The target was adenylate kinase isoenzyme 1, a tetrapod enzyme that transfers phosphate between adenine nucleotides. The binding site lay along its nucleotide cleft, amid helices and loops rich in charged residues. The binder was a nanobody, numbered here sequentially along its chain.

Target: MSTEKLKNHKIIFVVGGPGSGKGTQCEKIVQKYGYTHLSTGDLLRAEVSSGSERGKMLKAIMEKGELVPLDTVLDMLRDAMVAKADVSKGFLIDGYPREVKQGEEFEKKIAPPTLLLYVDAGKETMVKRLLKRGETSGRVDDNEETIKKRLETYYKATEPVITFYKSRGIVRQLNAEGSVDEVFQQVCSHLDTL

Starting nanobody: QVQLVESGGGLAKPGGSLRLSCVATGTDIILYTVGWYRQAPGKDRELVAEIIFAIFIVYADSVKGRFTISRDDAKNAVYLQMSDLKSEDTAVYYCNINRDEGAKDDDEGDSYWGQGTRVTVSS

A model of the two together, with the target as the first chain:
């Protein structure tokens, strides 16, 4: 199936750090708008677990401690999108891109994104959510300051991607401090314009 | 029960090298993000290096070009090769595995830590 069908689809990059609530928002978008949520981590895990020829190749690469080639990540994304192109109202791409080059390669191989949704919960909110999640691990090592520094690293690495797509006028920043429904109202205000 | 056991710490001189190892039991780490953190005396724990789903590697600025993270998923192990060691690298080093990235729900990630291995760099 050709990628030509994907050029007419709504393709949304979803960006937000751990604890931002982006997964919950993606689920609500799927239910209201009929989009397909694709997470690069989930696709990689599913491919490796399937025992497919690509999954075996990926497992061998990972067992050597090597990085998965970008073209392979893009092939997995494209294949998943093409498989749903006839039934999906659009796509949410989660966990990709993590750098500008990756965004550029996605556009070349697949299609340009329609929007980038930036799910921005303040550092205090994300720290609180991650501390609550850490309680299930039983580790006191997941303290507030460790989480803050991890988030700082995430946002510093992500900033060039946000800046790049802001220059194209397609970034929509969500204030993810509020309730799930309050944040979703912001999401709807952006997606209803499409 | 998931357990992570670090080893390979010790005393080193400035400019020296050490190789840290972390072996996991109770889970298969191939599908996890893996990383190393450190905590210097009197300071907060900080990220040193992380391999995210075998797609990305992230290093702290202070260790770029000197440290190399790697994984051997067949041995269920994570490594940190430390070179050109400096006194400011003195810390307890902790192994971490997690599923924070790529999960459909931000609050579904597993996260596990080891007990740590001490690195001391002094002349």
């Amino acid at each position: 199936m050709s990628t030509e069908k994907l050029k007419n689809h709504k393709i949304i990059f979803v960006v937000g750090g751990p604890g931002s609530g982006k997964g919950t928002q993606c689920e609500k978008i799927v239910q209201k708008y009929g989009y397909t949520h694709l997470s690069t981590g989930d696709l990689l895990r599913a491919e490796v677990s399937s025992g497919s020829e690509r999954g075996k190749m990926l497992k061998a690469i990972m067992e050597k401690g090597e990085l998965v080639p970008l073209d392979t990540v893009l092939d997995m994304l494209r294949d998943a999108m093409v498989a749903k192109a006839d039934v999906s109202k659009g796509f949410l791409i989660d966990g990709y891109p993590r750098e500008v080059k990756q965004g550029e390669e996605f556009e070349k191989k697949i299609a340009p994104p329609t929007l980038l949704l930036y799910v921005d919960a303040g550092k205090e909110t994300m720290v609180k959510r991650l501390l609550k999640r850490g309680e299930t691990s039983g580790r006191v090592d997941d303290n507030e300051e460790t989480i803050k520094k991890r988030l700082e690293t995430y946002y510093k690495a992500t900033e060039p991607v946000i800046t790049f797509y802001k220059s194209r006028g397609i970034v929509r920043q969500l204030n993810a401090e509020g309730s799930v429904d309050e944040v979703f109202q912001q999401v709807c205000s952006h997606l209803d314009t499409l | 029960q998931v357990q992570l056991v670090e080893s390979g710490g010790g005393l080193a001189k400035p400019g020296g090298s050490l190789r840290l190892s972390c072996v996991a039991t109770g889970t298969d780490i191939i599908l996890y993000t893996v990383g190393w953190y450190r905590q210097a005396p009197g300071k907060d724990r900080e990220l040193v290096a992380e391999i995210i789903f075998a797609i990305f590697i992230v290093y702290a600025d202070s260790v770029k070009g000197r440290f190399t993270i790697s994984r051997d998923d067949a041995k269920n192990a994570v490594y940190l090769q430390m070179s050109d060691l400096k006194s400011e690298d003195t810390a307890v080093y902790y192994c971490n595995i997690n599923r924070d990235e790529g999960a459909k729900d931000d609050d579904e990630g597993d996260s596990y830590w080891g007990q740590g291995t001490r690195v001391t760099v002094s002349s």

All structures and outcomes came from computed models of the complex, and nothing was measured. Each trial applied swaps to the template, meaning the best design so far.

## Trial 1

The A54P/N98I variant was predicted to bind about as well as the template, which was kept. In CDR2, Pro54 preserved a backbone hydrogen bond with target Val68 and traded alanine's contact with target Met62 for Leu44 and Val68. In CDR3, Ile98 reached target Arg150, while CDR1 lost contacts, perhaps offsetting the gain.

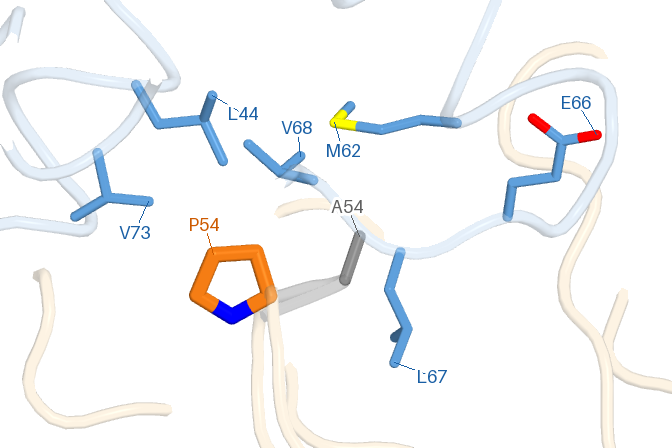
A54P near target Leu44, Met62 and Val68, with the old side chain gray, the new one orange and target residues blue. These views use one predicted model apiece and draw its polar contacts as dashes; the text goes by what most predictions agree on, which may be fewer bonds.

## Trial 2

With I57V/G109T, predicted affinity stayed level, and the template stood. The shorter Val57 in CDR2 still rested on target Leu67, suggesting that either branched side chain could cover it. In CDR3, Gly109 had only grazed target Arg133, and threonine found no lasting partner.

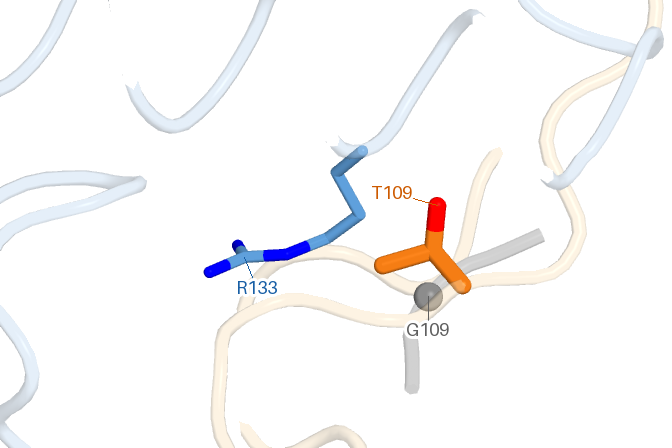
G109T beside target Arg133.

## Trial 3

F53I/D100R/K104F was a predicted regression and was dropped. No reliable binding arrangement emerged. In the template, Phe53 lay on target Gly41 and Arg45, Lys104 touched target His37, and Asp100 formed salt bridges with target Arg133 and Arg150. Reversing that last charge plausibly caused repulsion, though the swaps were not tested separately.

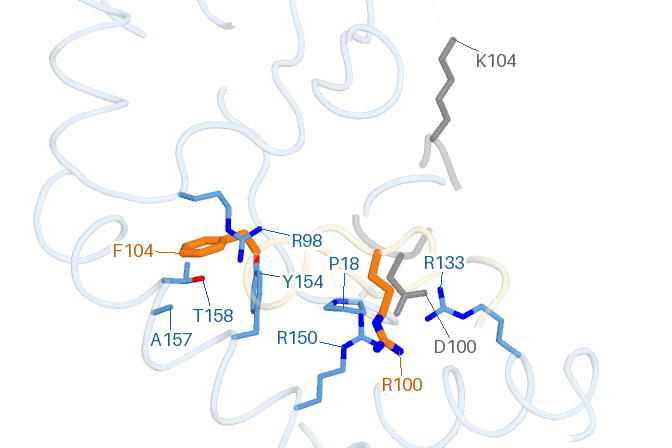
K104F and D100R laid onto the earlier pose, near target Arg133, Arg150 and Tyr154.

## Trial 4

Relative to the template, I52D/D105T/E108Q made the modelled interaction neither stronger nor weaker, and was not kept. Asp52 in CDR2 turned a glancing contact with target Arg98 into a salt bridge, but binder Leu31 lost its hold on target Arg45 and Val48. CDR3 positions 105 and 108 contributed little contact before or after.

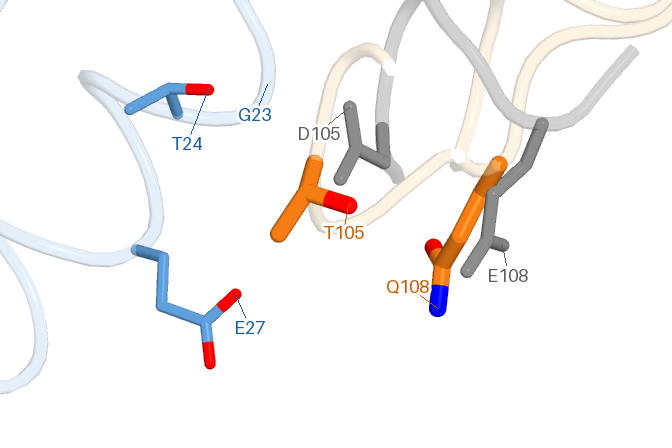
D105T and E108Q with target Gly23, Thr24 and Glu27.

## Trial 5

Following G102D/A103D, the complex was predicted to be about equally stable, so the template remained. Binder Asp102 exchanged glycine's backbone bond to target Ser39 for a salt bridge with target Arg45, close to the like-charged Asp42. Binder Asp103 paired with target Arg133 and hydrogen-bonded to the target's Gly19–Gly21 backbone, a loop that normally holds phosphate. The contacts did not explain why this brought no gain.

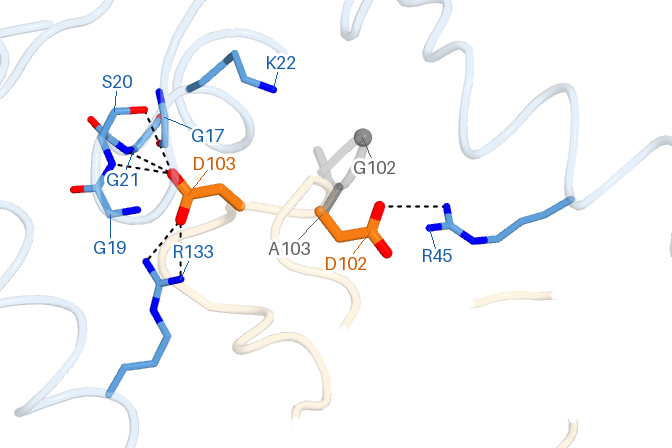
A103D and G102D near target Gly19–Lys22, Arg45 and Arg133, with the old binder laid onto the new pose.

## Trial 6

A54D/E108S had lower predicted affinity than the template and was discarded. The model could not place it with confidence. Binder Glu108 had no regular partner, whereas Ala54 sat against target Met62 and Val68, so a charge in that nonpolar spot was the likelier cause.

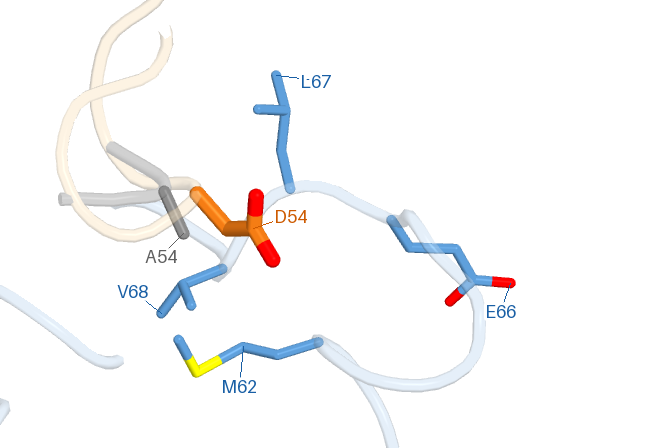
A54D among target Met62, Leu67 and Val68.

## Trial 7

The I55L/R99W/K104L variant was expected to bind more avidly and became the template. Leu55 in CDR2 added target Thr40 to its contacts with Leu44 and Val73. Trp99 in CDR3 lay against target Arg45 and bonded to it through the backbone, without the old arginine's like charge. Binder Leu104 settled on target Thr153 and Tyr154, where lysine had touched His37.

The pose shifted, and binder Asp105 gained a salt bridge with target Lys22 as Asp100 lost its bridge to target Arg150. Less repulsion and better nonpolar packing may both have helped.

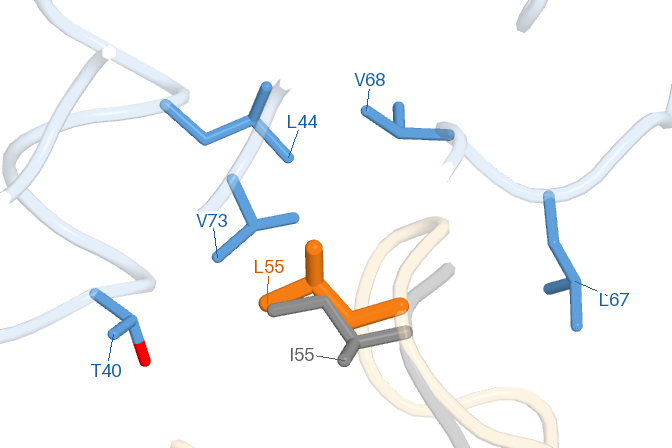
I55L among target Thr40, Leu44 and Val73.

## Trial 8

With I51H/I52F/A54W, predicted affinity sank below the template's, and the swaps were dropped. In CDR2, His51 only skimmed the target, and Phe52 lost isoleucine's faint contact with target Arg98. Trp54 kept alanine's contacts with target Met62 and Val68. The added bulk bought nothing, but the contacts gave no clear cause for the decline.

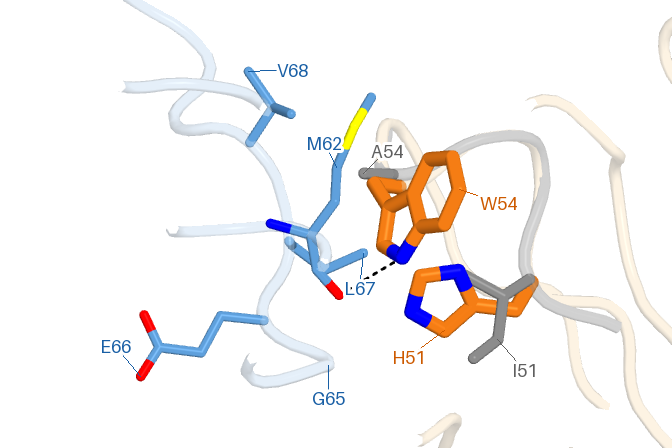
A54W and I51H near target Met62, Gly65, Leu67 and Val68.

## Trial 9

A103V/L104I/D107S was a step back in predicted binding and was set aside. Binder Val103 gained packing against target Arg150 and Thr153, while Ile104 kept target Tyr154 but exchanged Thr153 for Arg98. Binder Ser107 lost aspartate's backbone bond to target Arg133. That loss or the altered fit at 104 may have outweighed the new packing.

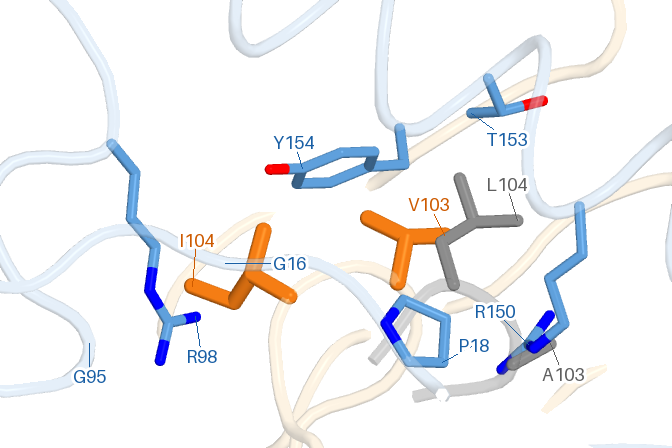
L104I and A103V near target Arg98, Arg150, Thr153 and Tyr154, with the old binder laid onto the new pose.

## Trial 10

Relative to the template, F56L/E101R/L104Y made the predicted interaction far weaker, and was rejected. No dependable pose was found. Binder Glu101 had bonded to target Ser39 and Gly41 and paired with Arg98, so arginine there probably replaced attraction with repulsion. The other swaps may also have disturbed the packing of binder Phe56 on target Arg98 and Glu99, and of Leu104 on target Thr153 and Tyr154.

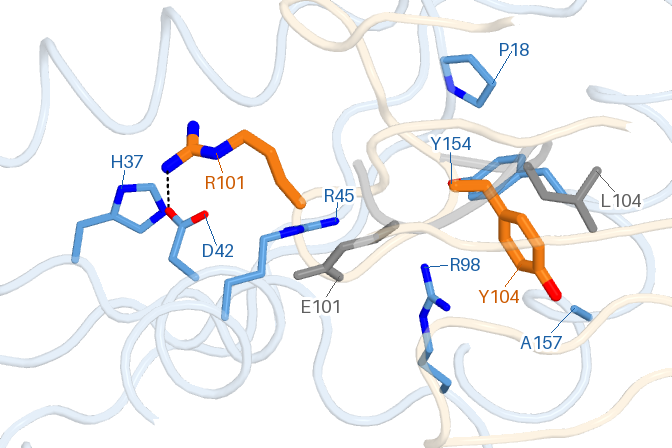
L104Y and E101R near target Arg45, Arg98 and Tyr154.

## Trial 11

Following D106N/G109N, the modelled complex was less stable, and the template stayed. Binder Asp106 had bonded to the backbone of target Gly19, Gly21 and Lys22 and formed a salt bridge with Arg133, much as a phosphate might. Neutral asparagine made only a backbone bond to Arg133. Binder Asn109 lost glycine's backbone bond to target Arg139, and the pose moved. Either loss could have mattered.

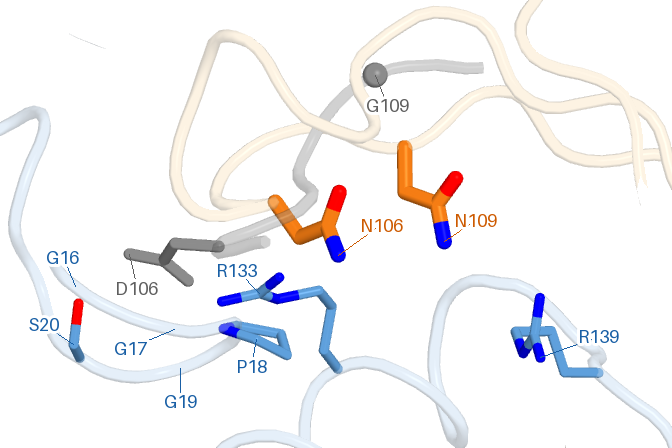
D106N and G109N near target Gly16–Ser20, Arg133 and Arg139.

## Trial 12

L31Q/F53I had higher predicted affinity and was carried forward as the template. Gln31 in CDR1 held on to target Arg45 and traded leucine's packing on Val48 for a hydrogen bond to Ser49. Ile53 in CDR2 kept target Gly41 and Arg45 and added Leu44, possibly a snugger fit than the flat ring. Its presence here suggested that F53I alone had not caused the decline in trial 3.

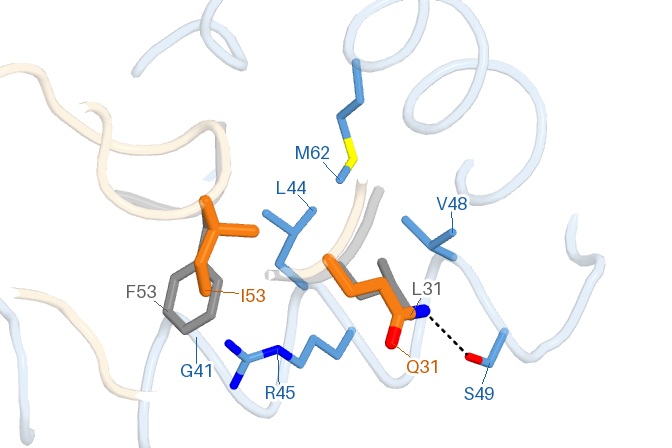
F53I and L31Q near target Gly41, Leu44, Arg45, Val48 and Ser49.

## Trial 13

The F56L/G102N/D105E variant was predicted to bind less avidly than the template and was dropped. Binder Leu56 kept target Arg98 but lost Glu99, and Asn102 made only fleeting contacts. As the pose shifted, binder Glu105 lost aspartate's salt bridge with target Lys22 and backbone bond to Arg150. The charge was unchanged, so side-chain length may have mattered.

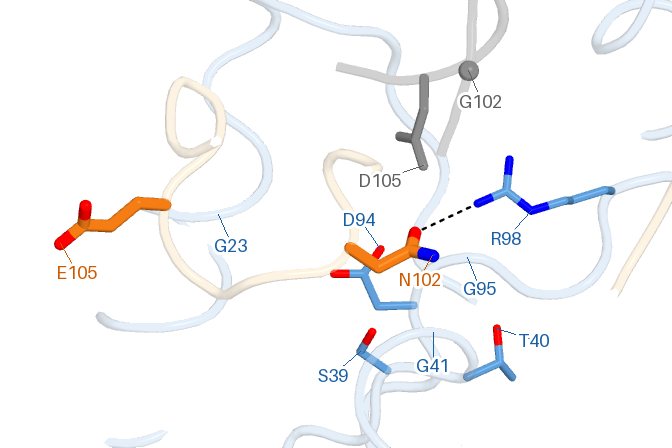
D105E and G102N near target Gly23, Ser39, Asp94 and Arg98, with the old binder laid onto the new pose.

## Trial 14

With Q31L/E108D/S111E, predicted affinity rose, and this variant became the template. Restored binder Leu31 gave up target Ser49 to rest on Val48 again, and Asp108 lay against target Arg133 as glutamate had. Glu111 in CDR3 formed a salt bridge with target Arg139, which serine had scarcely reached. That charge pair was a plausible contributor, though it was not isolated.

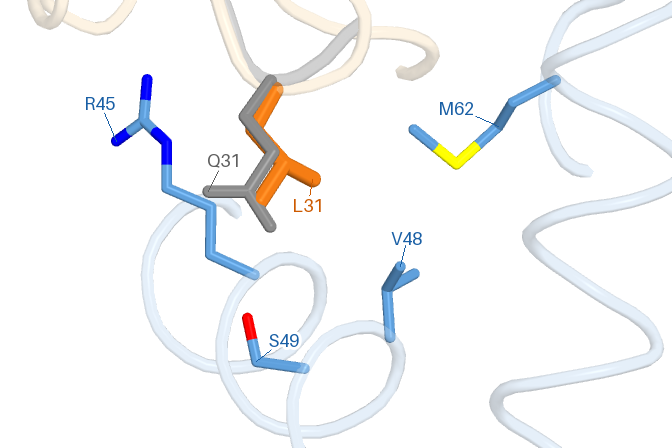
Q31L near target Arg45, Val48 and Ser49.

## Trial 15

W99R/L104S/D108E was a predicted regression and was not adopted. Binder Arg99 kept the backbone bond to target Arg45 but replaced tryptophan's packing with a like charge. The small, polar Ser104 lost target Thr153 and Tyr154, and binder Glu108 only brushed target Arg133. The result fitted the explanation for trial 7 without separating positions 99 and 104.

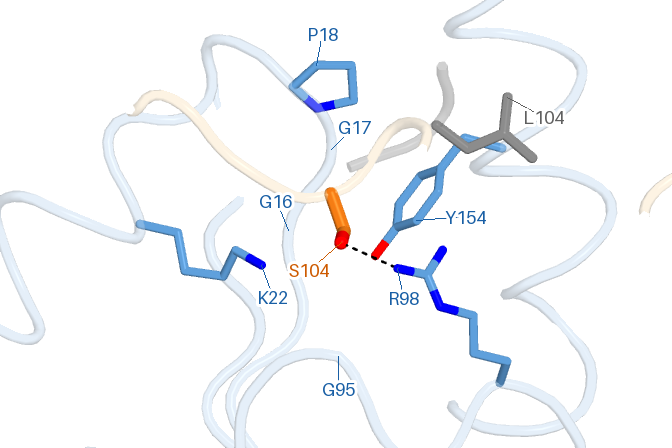
L104S near target Pro18, Lys22 and Tyr154, with the old binder laid onto the new pose.

## What the predictions favored

The best design came from trial 14 and differed from the start by F53I/I55L/R99W/K104L/E108D/S111E. It was predicted to bind far better than the starting nanobody, with moderate confidence in the modelled interface.

Final nanobody: QVQLVESGGGLAKPGGSLRLSCVATGTDIILYTVGWYRQAPGKDRELVAEIIIALFIVYADSVKGRFTISRDDAKNAVYLQMSDLKSEDTAVYYCNINWDEGALDDDDGDEYWGQGTRVTVSS

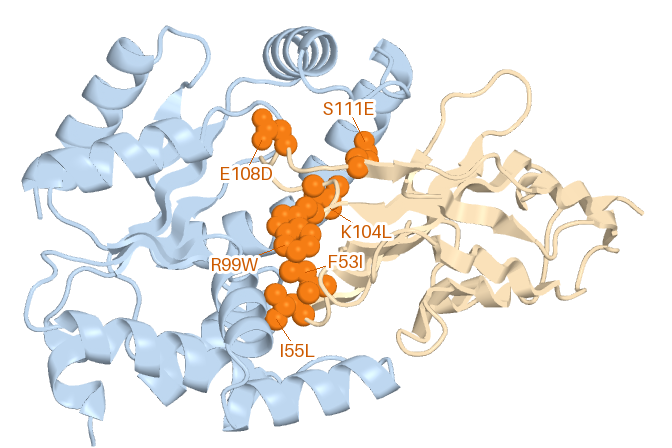
The final complex, with the target pale blue, the binder pale orange and side chains that differ from the start as orange spheres.

The predictions favored nonpolar packing by CDR1 and CDR2: Leu31 on target Val48, Ile53 and Leu55 on target Leu44, a compact, uncharged residue at 54 by target Val68, Phe56 on target Arg98, and isoleucine or valine at 57 on target Leu67. In CDR3, they favored Trp99 against target Arg45 and Leu104 against target Thr153 and Tyr154.

Much of the rest of CDR3 met the basic cleft with acidic side chains: Asp100 and Glu111 at target Arg139, Glu101 at Arg98, Asp105 at Lys22, and Asp106 at Arg133 and the phosphate-binding loop. Extra salt bridges alone did not ensure a gain.

Although each was tested only alongside other swaps, the binder changes to avoid appeared to be arginine at 99–101, aspartate or tryptophan at 54, leucine at 56, a longer side chain at 105, loss of charge at 106, and replacement of Leu104.